# Fitting a helical minibinder to a bacterial oxidoreductase

The starting design is an 80-residue minibinder that rests three helices against an oxidoreductase from the Terrabacteria group. Every structure and binding effect described here is computed rather than measured.

Target, possibly one domain of the enzyme: MNAQPLPEPQDRPARLTVGVVGAGRVGPALAASLRLAGHRPVAASGVSDASVRRAAALLPEVPIVPPSEVLARAELVLLTVPDDALPELIAGLTETGAVRPGQLLVHTSGRYGVSVLEPALRAGALPLALHPVMTFTGTSVDVQRLAGCSFGVTAPEELRLAAEALVIEMGGEPEWIAEESRPLYHAALAIGANHLTTLVAQSLELLRASGVEAPDRMLGPSSAPRWTTRCAAATPR

Starting binder: MNERLLAYRLGALYQKYKGKDMNAKTYDALFKDLRGIAKLHFPDPESKKVFRKMADAAVEKTGNPLAKKYYEKNLGDYYN

The two are predicted to dock like this:
């Protein structure tokens, strides 16, 4: 039905042009999932041969250009660089004037909320933190795995609707993480990953000590599928 | 600001609420979302007047007292 009683708006939302800065294992897969929702990838950046091959495979016919050119072409930019590189990238893009007012800038770190993008916010950008809780292979399998994947979402209140819509369009399920909760969220993911690995190792050791001959069969399905399939606890790439 | 982003957000609003029962809870949530859209895209006094004129007309066309109630609750002070 209609959201408003005015002469009806278009029945589906406008589509956005999409850019990827950092063609690691995460960015190209997210952009490909947004393409399946009707958005249009227009540019990607990457420095390694592996990044270029990955972008070519997942985003055919999308040109590889420098990061500033990605921002020049796209309305929505995925900033999918390693956590350690994100603050310097934002500072550099902002200082060179590459950030455009009204541009959606999305990072996928589990470590940061949106405060890491504050320099870009002051330049008029619209920051989102959309963290897919899964392990990426860097292949087209990732696009299918995004279906049902939990995303840790942090956004300014006025952008909550857009943040949730993007996650839903990628097939994910949004989980709201308050800005101040990001450190605890990140620690919980790291502790969960380490605890599960340690628990499996300790359980196998205890079962072997008790004389059980094939203990890994007793733990495999309940432990491995959650860890290795979807919404794994480990930090996404 | 960015007209394509505004169109995207209005479309997302429509998609989120289409098919829902339009009760008090739903209208309250809808107009909170709409306030977020207005705050970003219609922030100065002149643009607020434009938005208000269109939103007032849309709410009146519903003929629904709940729509008017929660519109005023969530957006009434935004226009000041």
């Amino acid at each position: 039905m209609n959201a408003q009683p005015l002469p009806e708006p278009q029945d589906r939302p406008a589509r956005l042009t999409v850019g990827v800065v950092g063609a690691g294992r995460v960015g190209p897969a997210l952009a490909a999932s947004l393409r399946l929702a009707g958005h249009r990838p227009v540019a990607a950046s990457g420095v390694s041969d592996a990044s270029v091959r990955r972008a070519a495979a997942l985003l055919p016919e999308v040109p590889i250009v420098p990061p500033s050119e990605v921002l020049a072409r796209a309305e929505l930019v995925l900033l999918t660089v390693p956590d350690d590189a994100l603050p310097e990238l934002i500072a550099g893009l902002t200082e060179t004037g590459a950030v455009r007012p009204g541009q959606l800038l999305v990072h996928t770190s589990g470590r940061y909320g949106v405060s890491v993008l504050e320099p870009a916010l002051r330049a008029g950008a619209l920051p989102l933190a959309l963290h897919p809780v899964m392990t990426f292979t860097g292949t087209s399998v990732d696009v299918q795995r995004l279906a049902g994947c939990s995303f840790g979402v942090t956004a300014p209140e006025e952008l909550r609707l857009a943040a949730e819509a993007l996650v839903i369009e990628m097939g994910g399920e949004p989980e709201w993480i308050a800005e101040e909760s990001r450190p605890l969220y990140h620690a919980a993911l790291a502790i969960g990953a380490n605890h599960l690995t340690t628990l499996v190792a300790q359980s196998l050791e205890l079962l072997r000590a008790s004389g059980v001959e094939a203990p890994d069969r007793m733990l495999g399905p309940s432990s491995a599928p959650r860890w290795t399939t979807r919404c794994a606890a480990a930090t996404p790439r | 600001m960015n007209e394509r982003l505004l169109a995207y957000r209005l479309g997302a609003l429509y998609q989120k609420y289409k098919g829902k029962d339009m009760n008090a809870k739903t209208y309250d949530a809808l107009f909170k979302d709409l306030r977020g859209i207005a705050k970003l895209h219609f922030p100065d006094p002149e643009s607020k007047k434009v938005f208000r004129k269109m939103a007032d007309a849309a709410v009146e066309k519903t003929g629904n007292p709940l729509a008017k109630k929660y519109y005023e609750k969530n957006l009434g002070d935004y226009y000041n």

Binder helix 1 supplies most of the contacts, lying across target leucines L16, L104, L161 and L166 and reaching target glutamates E75, E164 and E169. Helix 2 meets target L126 and L161, while helix 3 touches P5 and L6 in the target's N-terminal loop.

Each variant is made from the running best, initially the starting design, and compared with it. Substitutions are always in the binder, and target residues are marked as such.

## The contact faces of helices 1 and 2

Problem: In helix 1, L13 rests against target L161. What does L13V do?

Solution: Predicted affinity falls, and L13 stays. The variant has no reliable placement on the target. Valine is shorter and less suited to helices, so it may weaken both the contact and its support.

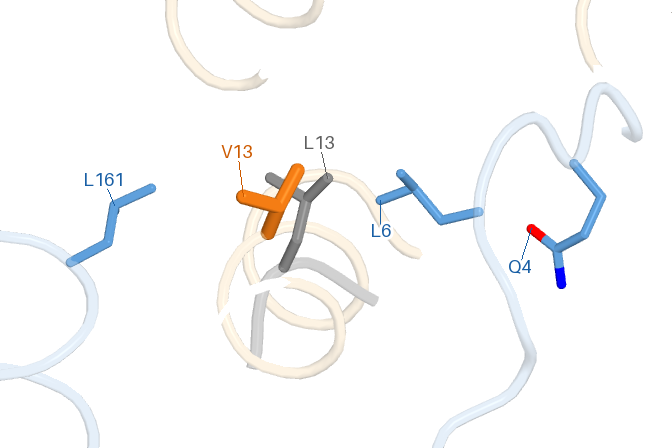
L13V is shown near target Q4, L6 and L161, with the old side chain gray, the new one orange and target residues blue. Dashes in these pictures mark polar contacts in a single prediction; the discussion ignores those that don't recur across predictions.

Problem: Y8 in helix 1 lies among target L16, H39, A165, L166 and E169, hydrogen-bonding to E169. How does Y8V fare?

Solution: It is a predicted loss and is dropped. Its binding geometry is uncertain, but valine probably cannot fill the space the ring occupies.

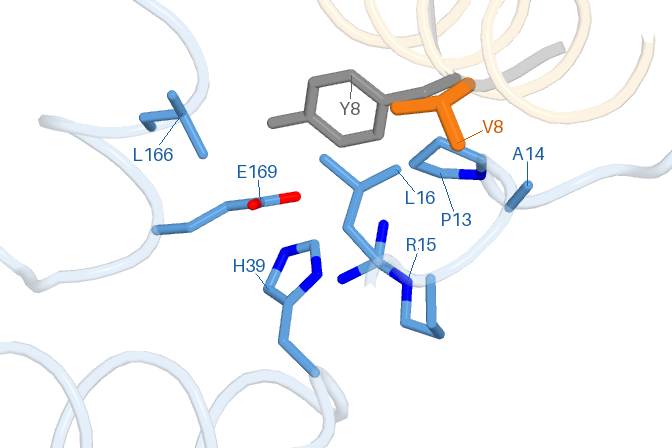
Y8V is laid onto the earlier pose, beside target L16, H39, L166 and E169.

Problem: A12 and L13, neighbours in helix 1, both touch target L161. What follows from A12V/L13N?

Solution: Predicted affinity falls, so neither is kept. No dependable complex emerges. Valine may crowd the contact, or polar asparagine may suit the target leucine poorly, but the effects cannot be separated.

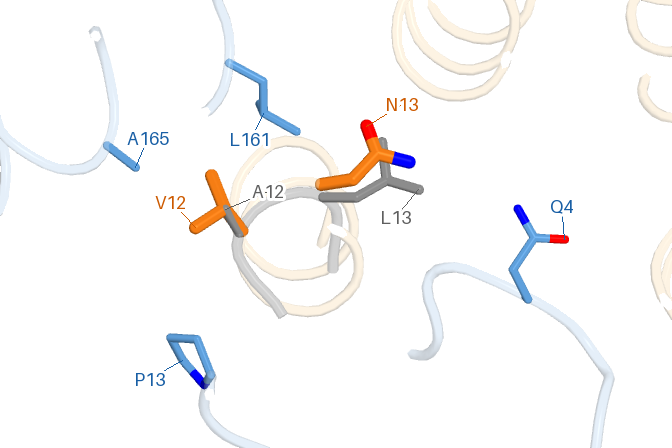
A12V/L13N is overlaid on the earlier pose, near target L161 and A165.

Problem: R4 in helix 1 forms a salt bridge with target E75 and a hydrogen bond to the backbone of target R15. D33 in helix 2 touches target L161. What about R4D/D33V?

Solution: The pair brings a predicted loss and is discarded. Its contacts are unresolved. Aspartate could repel target E75, although D33V may also contribute.

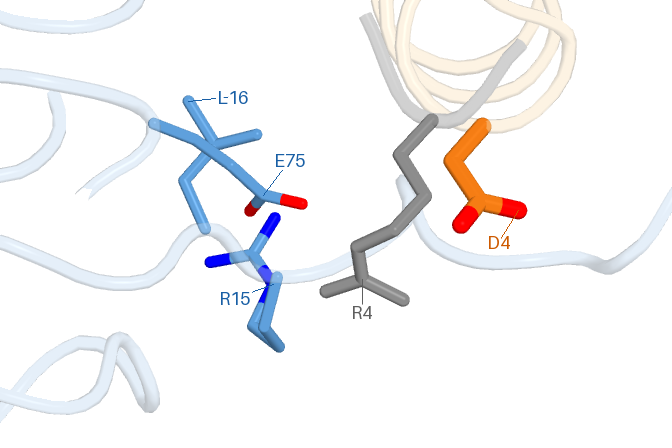
R4D is placed on the earlier pose, with target R15, L16 and E75.

## Around the binder's helices

Problem: N64 sits in a loop and has no steady contact with the target. Does N64D matter?

Solution: Predicted affinity rises, and N64D joins the running best. The binder shifts on the target, yet D64 makes no steady contact either, so direct contacts do not explain the gain.

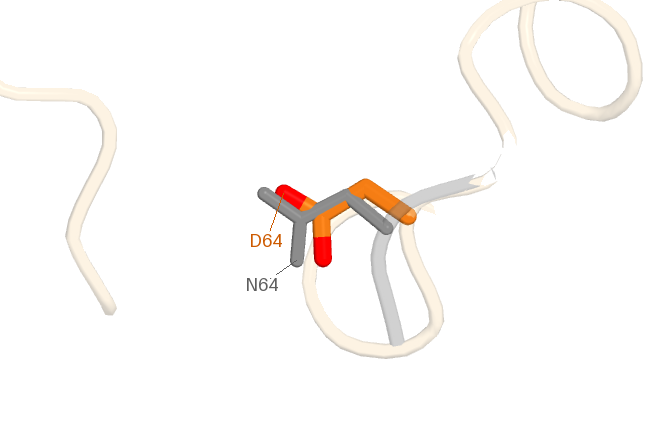
N64D is shown with no target residue near enough to draw.

Problem: L40 in helix 2 leans on target L126, a strand residue. What does L40F change?

Solution: Predicted affinity holds about level, and L40 stays. Phenylalanine meets the same target leucine, suggesting that either hydrophobic side chain serves.

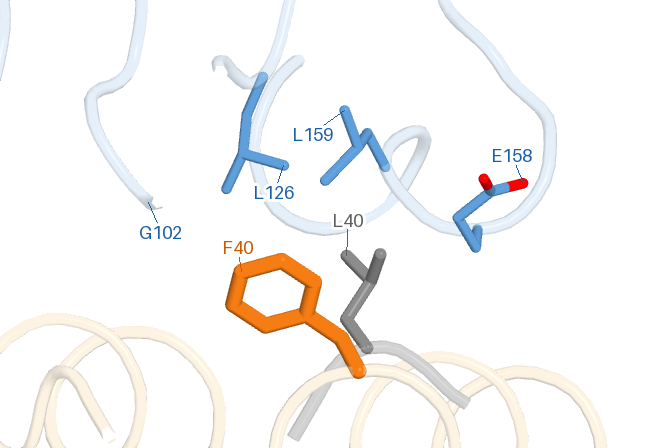
L40F appears among target G102, L126, E158 and L159.

Problem: D33 in helix 2 lies against target L161. How does D33S fare?

Solution: The result is a predicted loss, so D33 remains. The variant cannot be placed with confidence. Aspartate's shape or charge may matter, but its contact with a leucine offers no clear explanation.

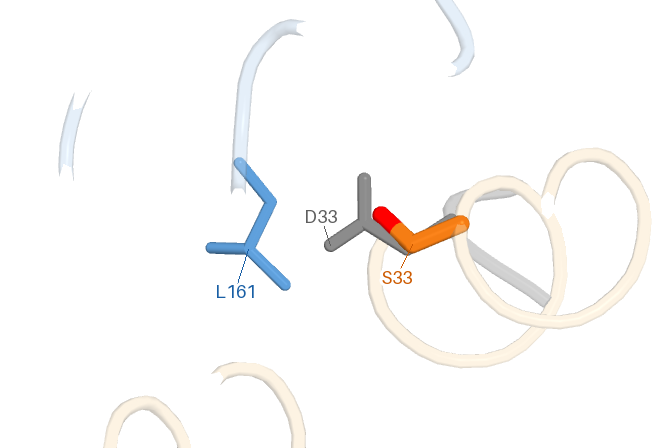
D33S is shown beside target L161.

Problem: In helix 1, L5 touches target L104 and R9 hydrogen-bonds to the backbone of target E158. A58 in helix 3 currently has no steady partner. What does L5R/R9K/A58G do?

Solution: Predicted affinity falls sharply, and all three are rejected. No trustworthy arrangement is found. A charge against target L104 is a plausible cause, though lysine might lose the backbone bond and glycine might loosen helix 3.

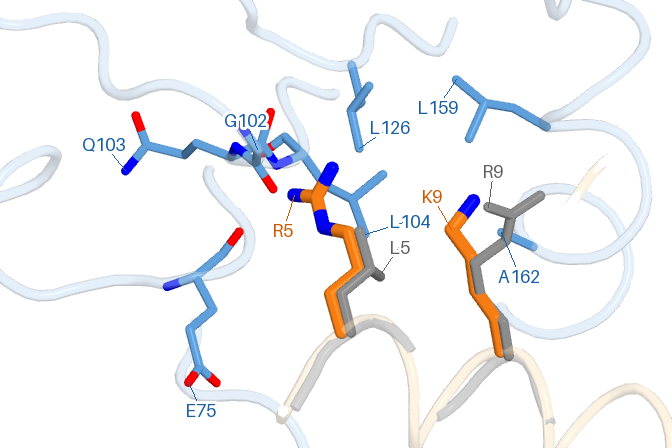
L5R and R9K are laid onto the earlier pose, near target E75, L104, L126 and L159.

## The middle of helix 1

Problem: Y8 now touches target L16, H39, L166 and E169, still hydrogen-bonding to that glutamate. What happens with Y8F?

Solution: A predicted gain carries F8 into the running best. The ring contacts target A14, L16, H39, A162 and L166. The hydrogen bond appears dispensable, perhaps because a ring without a hydroxyl settles more easily into this largely nonpolar patch.

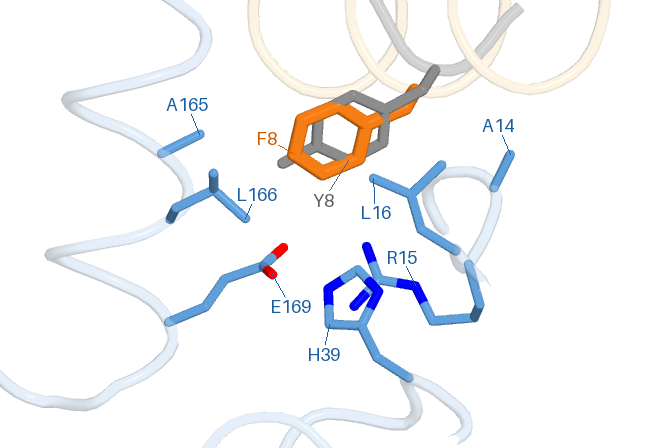
Y8F is surrounded by target A14, L16, H39, L166 and E169.

Problem: F8 sits against target A14, L16, H39, A162 and L166. How does F8M compare?

Solution: The predicted loss is large, and F8 stays. The variant's position on the target is uncertain. Methionine is hydrophobic but flexible, so the patch probably needs the broad, rigid surface of a ring.

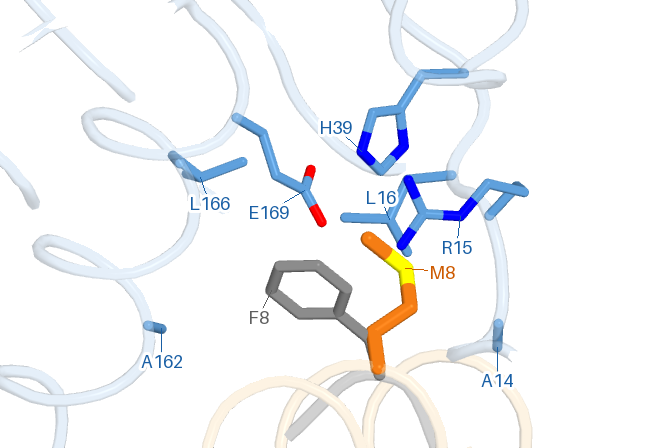
F8M is superimposed on the earlier pose, with target L16, H39, A162 and L166.

Problem: R9 bonds to the backbone of target E158, while L30 in helix 2 lacks a steady contact. What comes of R9Q/L30M?

Solution: Predicted affinity rises greatly, and both are carried forward. Q9 keeps the backbone bond, which needs no positive charge, and M30 has no steady partner. Elsewhere, Y14 gains contact with target P9 and K16 leaves target L161. These changes do not clearly explain so large a gain, and neither substitution can take sole credit.

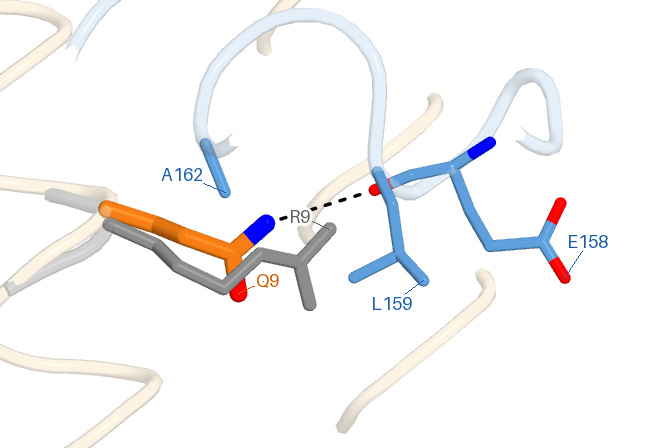
R9Q is shown with target E158, L159 and A162.

## The target's glutamates and N-terminal loop

Problem: R4 touches target E75 and bonds to the backbone of target R15. In helix 2, L34 has no steady contact and G36 grazes target E158. What does R4K/L34Y/G36N bring?

Solution: It brings a predicted gain and becomes the running best. K4 keeps the backbone bond, touches target L16 and forms a salt bridge with target E75. Y34 reaches target L6, and N36 meets target E157 and E158.

As the binder shifts, M22 gains target A3 and M30 gains target L6. F8 trades target L16 for E169, and L40 loses target E158. Broader packing along the N-terminal loop may help, but individual contributions are unknown.

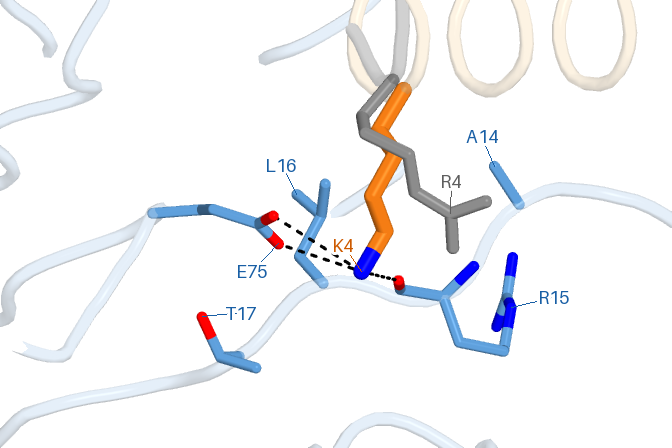
R4K appears beside target R15, L16 and E75.

Problem: M22, in a binder loop, rests on target A3 and Q4. What is the effect of M22Q?

Solution: There is little predicted change, so M22 is retained. Glutamine only brushes target A3 and P5, while F8 regains target L16. The methionine contact probably contributes little.

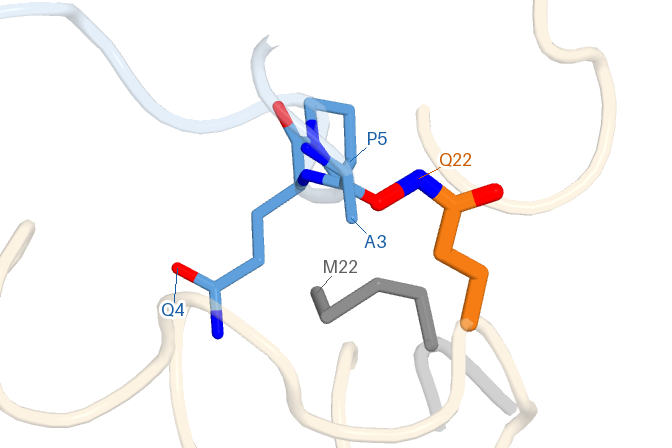
M22Q is shown near target A3, Q4 and P5.

## Along helix 1 and its neighbours

Problem: F8 contacts target H39, A162, A165, L166 and E169, and N36 contacts target E157 and E158. How does F8L/N36Y fare?

Solution: Predicted affinity falls steeply, and the pair is dropped. L8 keeps only target A162 and A165. Y36 retains both glutamate contacts and adds a hydrogen bond to target E157, but K39 loses its salt bridge to that residue. Binder M1 gains target L16 and L104, and binder E3 pairs with target R12. Losing the ring is a likely cause, given F8M, although N36Y may share responsibility.

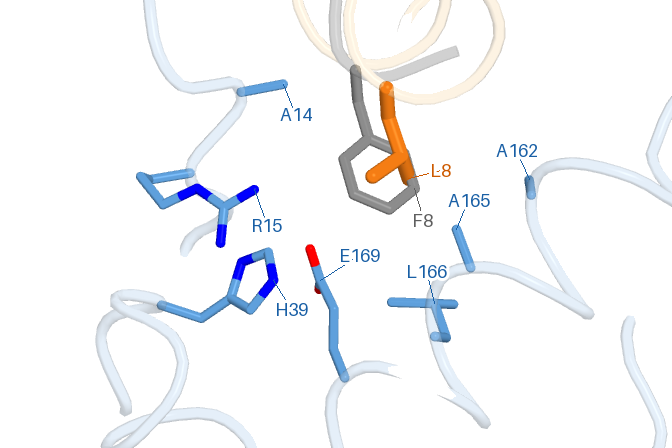
F8L is shown among target H39, A162, A165, L166 and E169.

Problem: A7 in helix 1 just grazes target A14. What does A7L do?

Solution: Predicted affinity is essentially unchanged, and A7 stays. L7 meets target Q10, L10 meets target P9 and K16 settles against target E164. These additions may be too exposed to solvent to matter much.

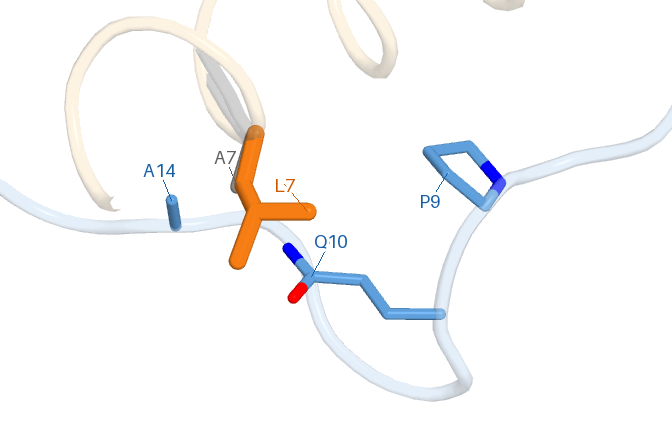
A7L appears with target P9, Q10 and A14.

Problem: G11 in helix 1 lightly contacts target P9, as V59 in helix 3 does target L6. What about G11Y/V59L?

Solution: The prediction is about even, and neither is adopted. Y11 lies against target R12 and P13, while L59 has no steady contact. The binder shifts and K4 gains target A14, but M22 loses target A3, and M30 and F31 lose target L6. The gains and losses may cancel.

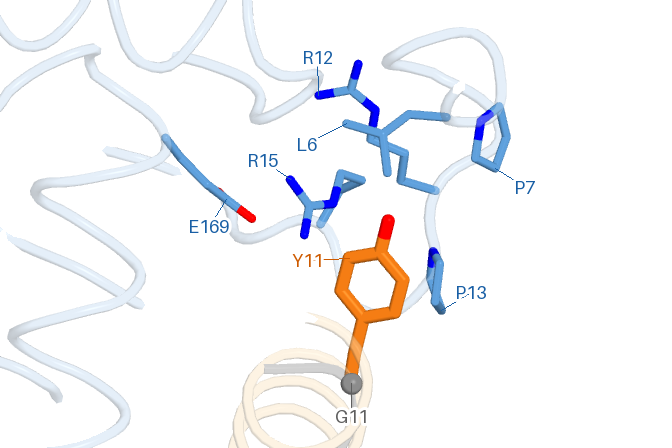
G11Y is shown with the old binder laid onto the new pose, near target R12, P13 and R15.

Problem: K4 bonds to the backbone of target R15, touches target L16 and pairs with target E75. I37 in helix 2 rests on target L161, and loop residue G63 skims target M1. What follows from K4L/I37Y/G63F?

Solution: A large predicted loss rules the set out. Its docking is uncertain. Leucine cannot form the salt bridge, and either new ring could crowd its surroundings.

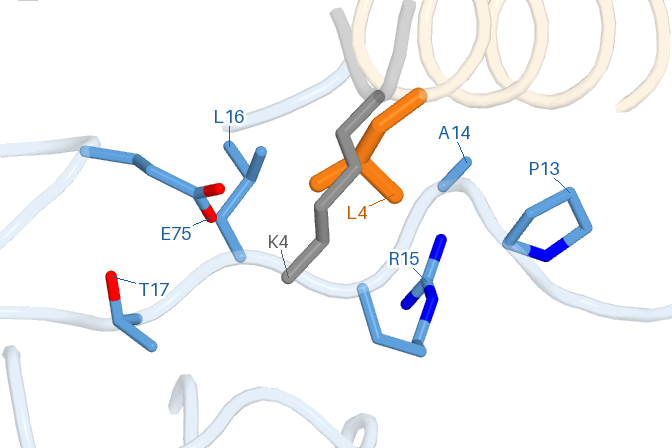
K4L is shown near target P13, R15, L16 and E75.

Problem: With K4 holding those same contacts to target R15, L16 and E75, what does K4L do alone?

Solution: Predicted affinity falls, and K4 stays. Leucine lies against target A14, L16 and E75 but makes neither polar bond, which probably explains the loss. Y14 gains target Q4, while Q9, M22 and F31 lose target A162, A3 and L6, respectively. The triple variant's steeper fall suggests an added cost from I37Y, G63F or both.

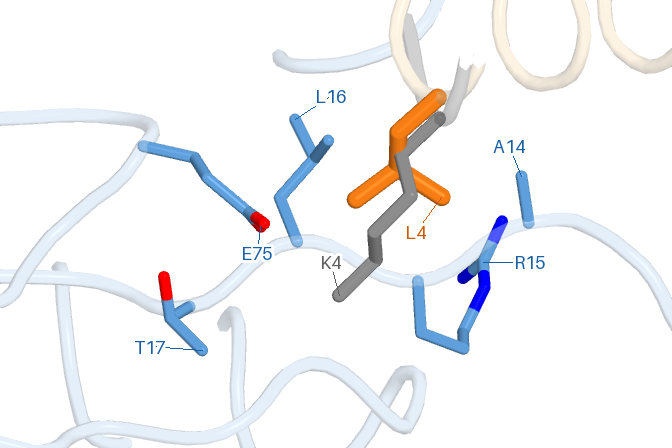
K4L appears beside target A14, R15, L16 and E75.

## What this target wants from a binder

The overall best design carries R4K/Y8F/R9Q/L30M/L34Y/G36N/N64D. It has a confidently modelled interface and a large predicted gain over the start.

Final binder: MNEKLLAFQLGALYQKYKGKDMNAKTYDAMFKDYRNIAKLHFPDPESKKVFRKMADAAVEKTGDPLAKKYYEKNLGDYYN

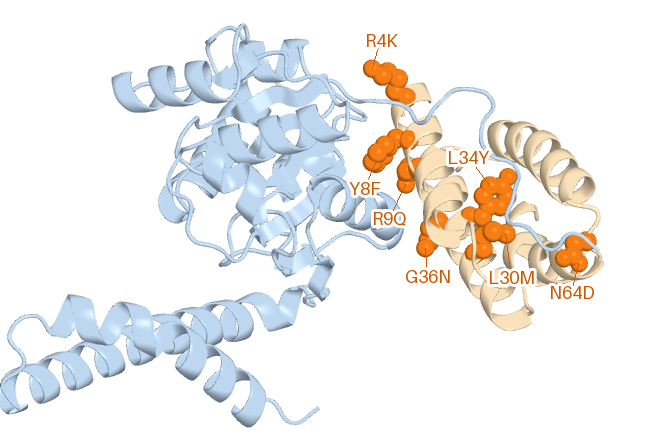
The whole final complex shows the target in pale blue and the binder in pale orange, with side chains that differ from the start as orange spheres.

The predictions favor a nonpolar core on helix 1. Position 8 does best with phenylalanine, set against target H39, A162, A165 and L166. L5 covers target L104, while A12 and L13, joined by I37 from helix 2, gather around target L161.

Around that core, they favor polar side chains matched to the target. Position 4 suits a positive hydrogen-bond donor that reaches target E75 and the backbone of target R15. Neutral Q9 serves the backbone of target E158, K16 pairs with target E164, and K39 with target E157 and E158. M30, F31, Y34, A58 and T62 pack around target L6, though their separate contributions are untested. Aspartate is preferred to the alternatives tried at 33 and 64, for reasons the contacts leave open.

The predictions argue against removing the ring at 8, shortening L13 or taking the positive charge from 4. Evidence against a charge at 5 or extra bulk at 37 and 63 comes only from combined substitutions. Larger side chains at 7, 11 and 40 bring no clear predicted gain in the variants tried, so preserving the fit of the core takes priority over adding contacts at its edges.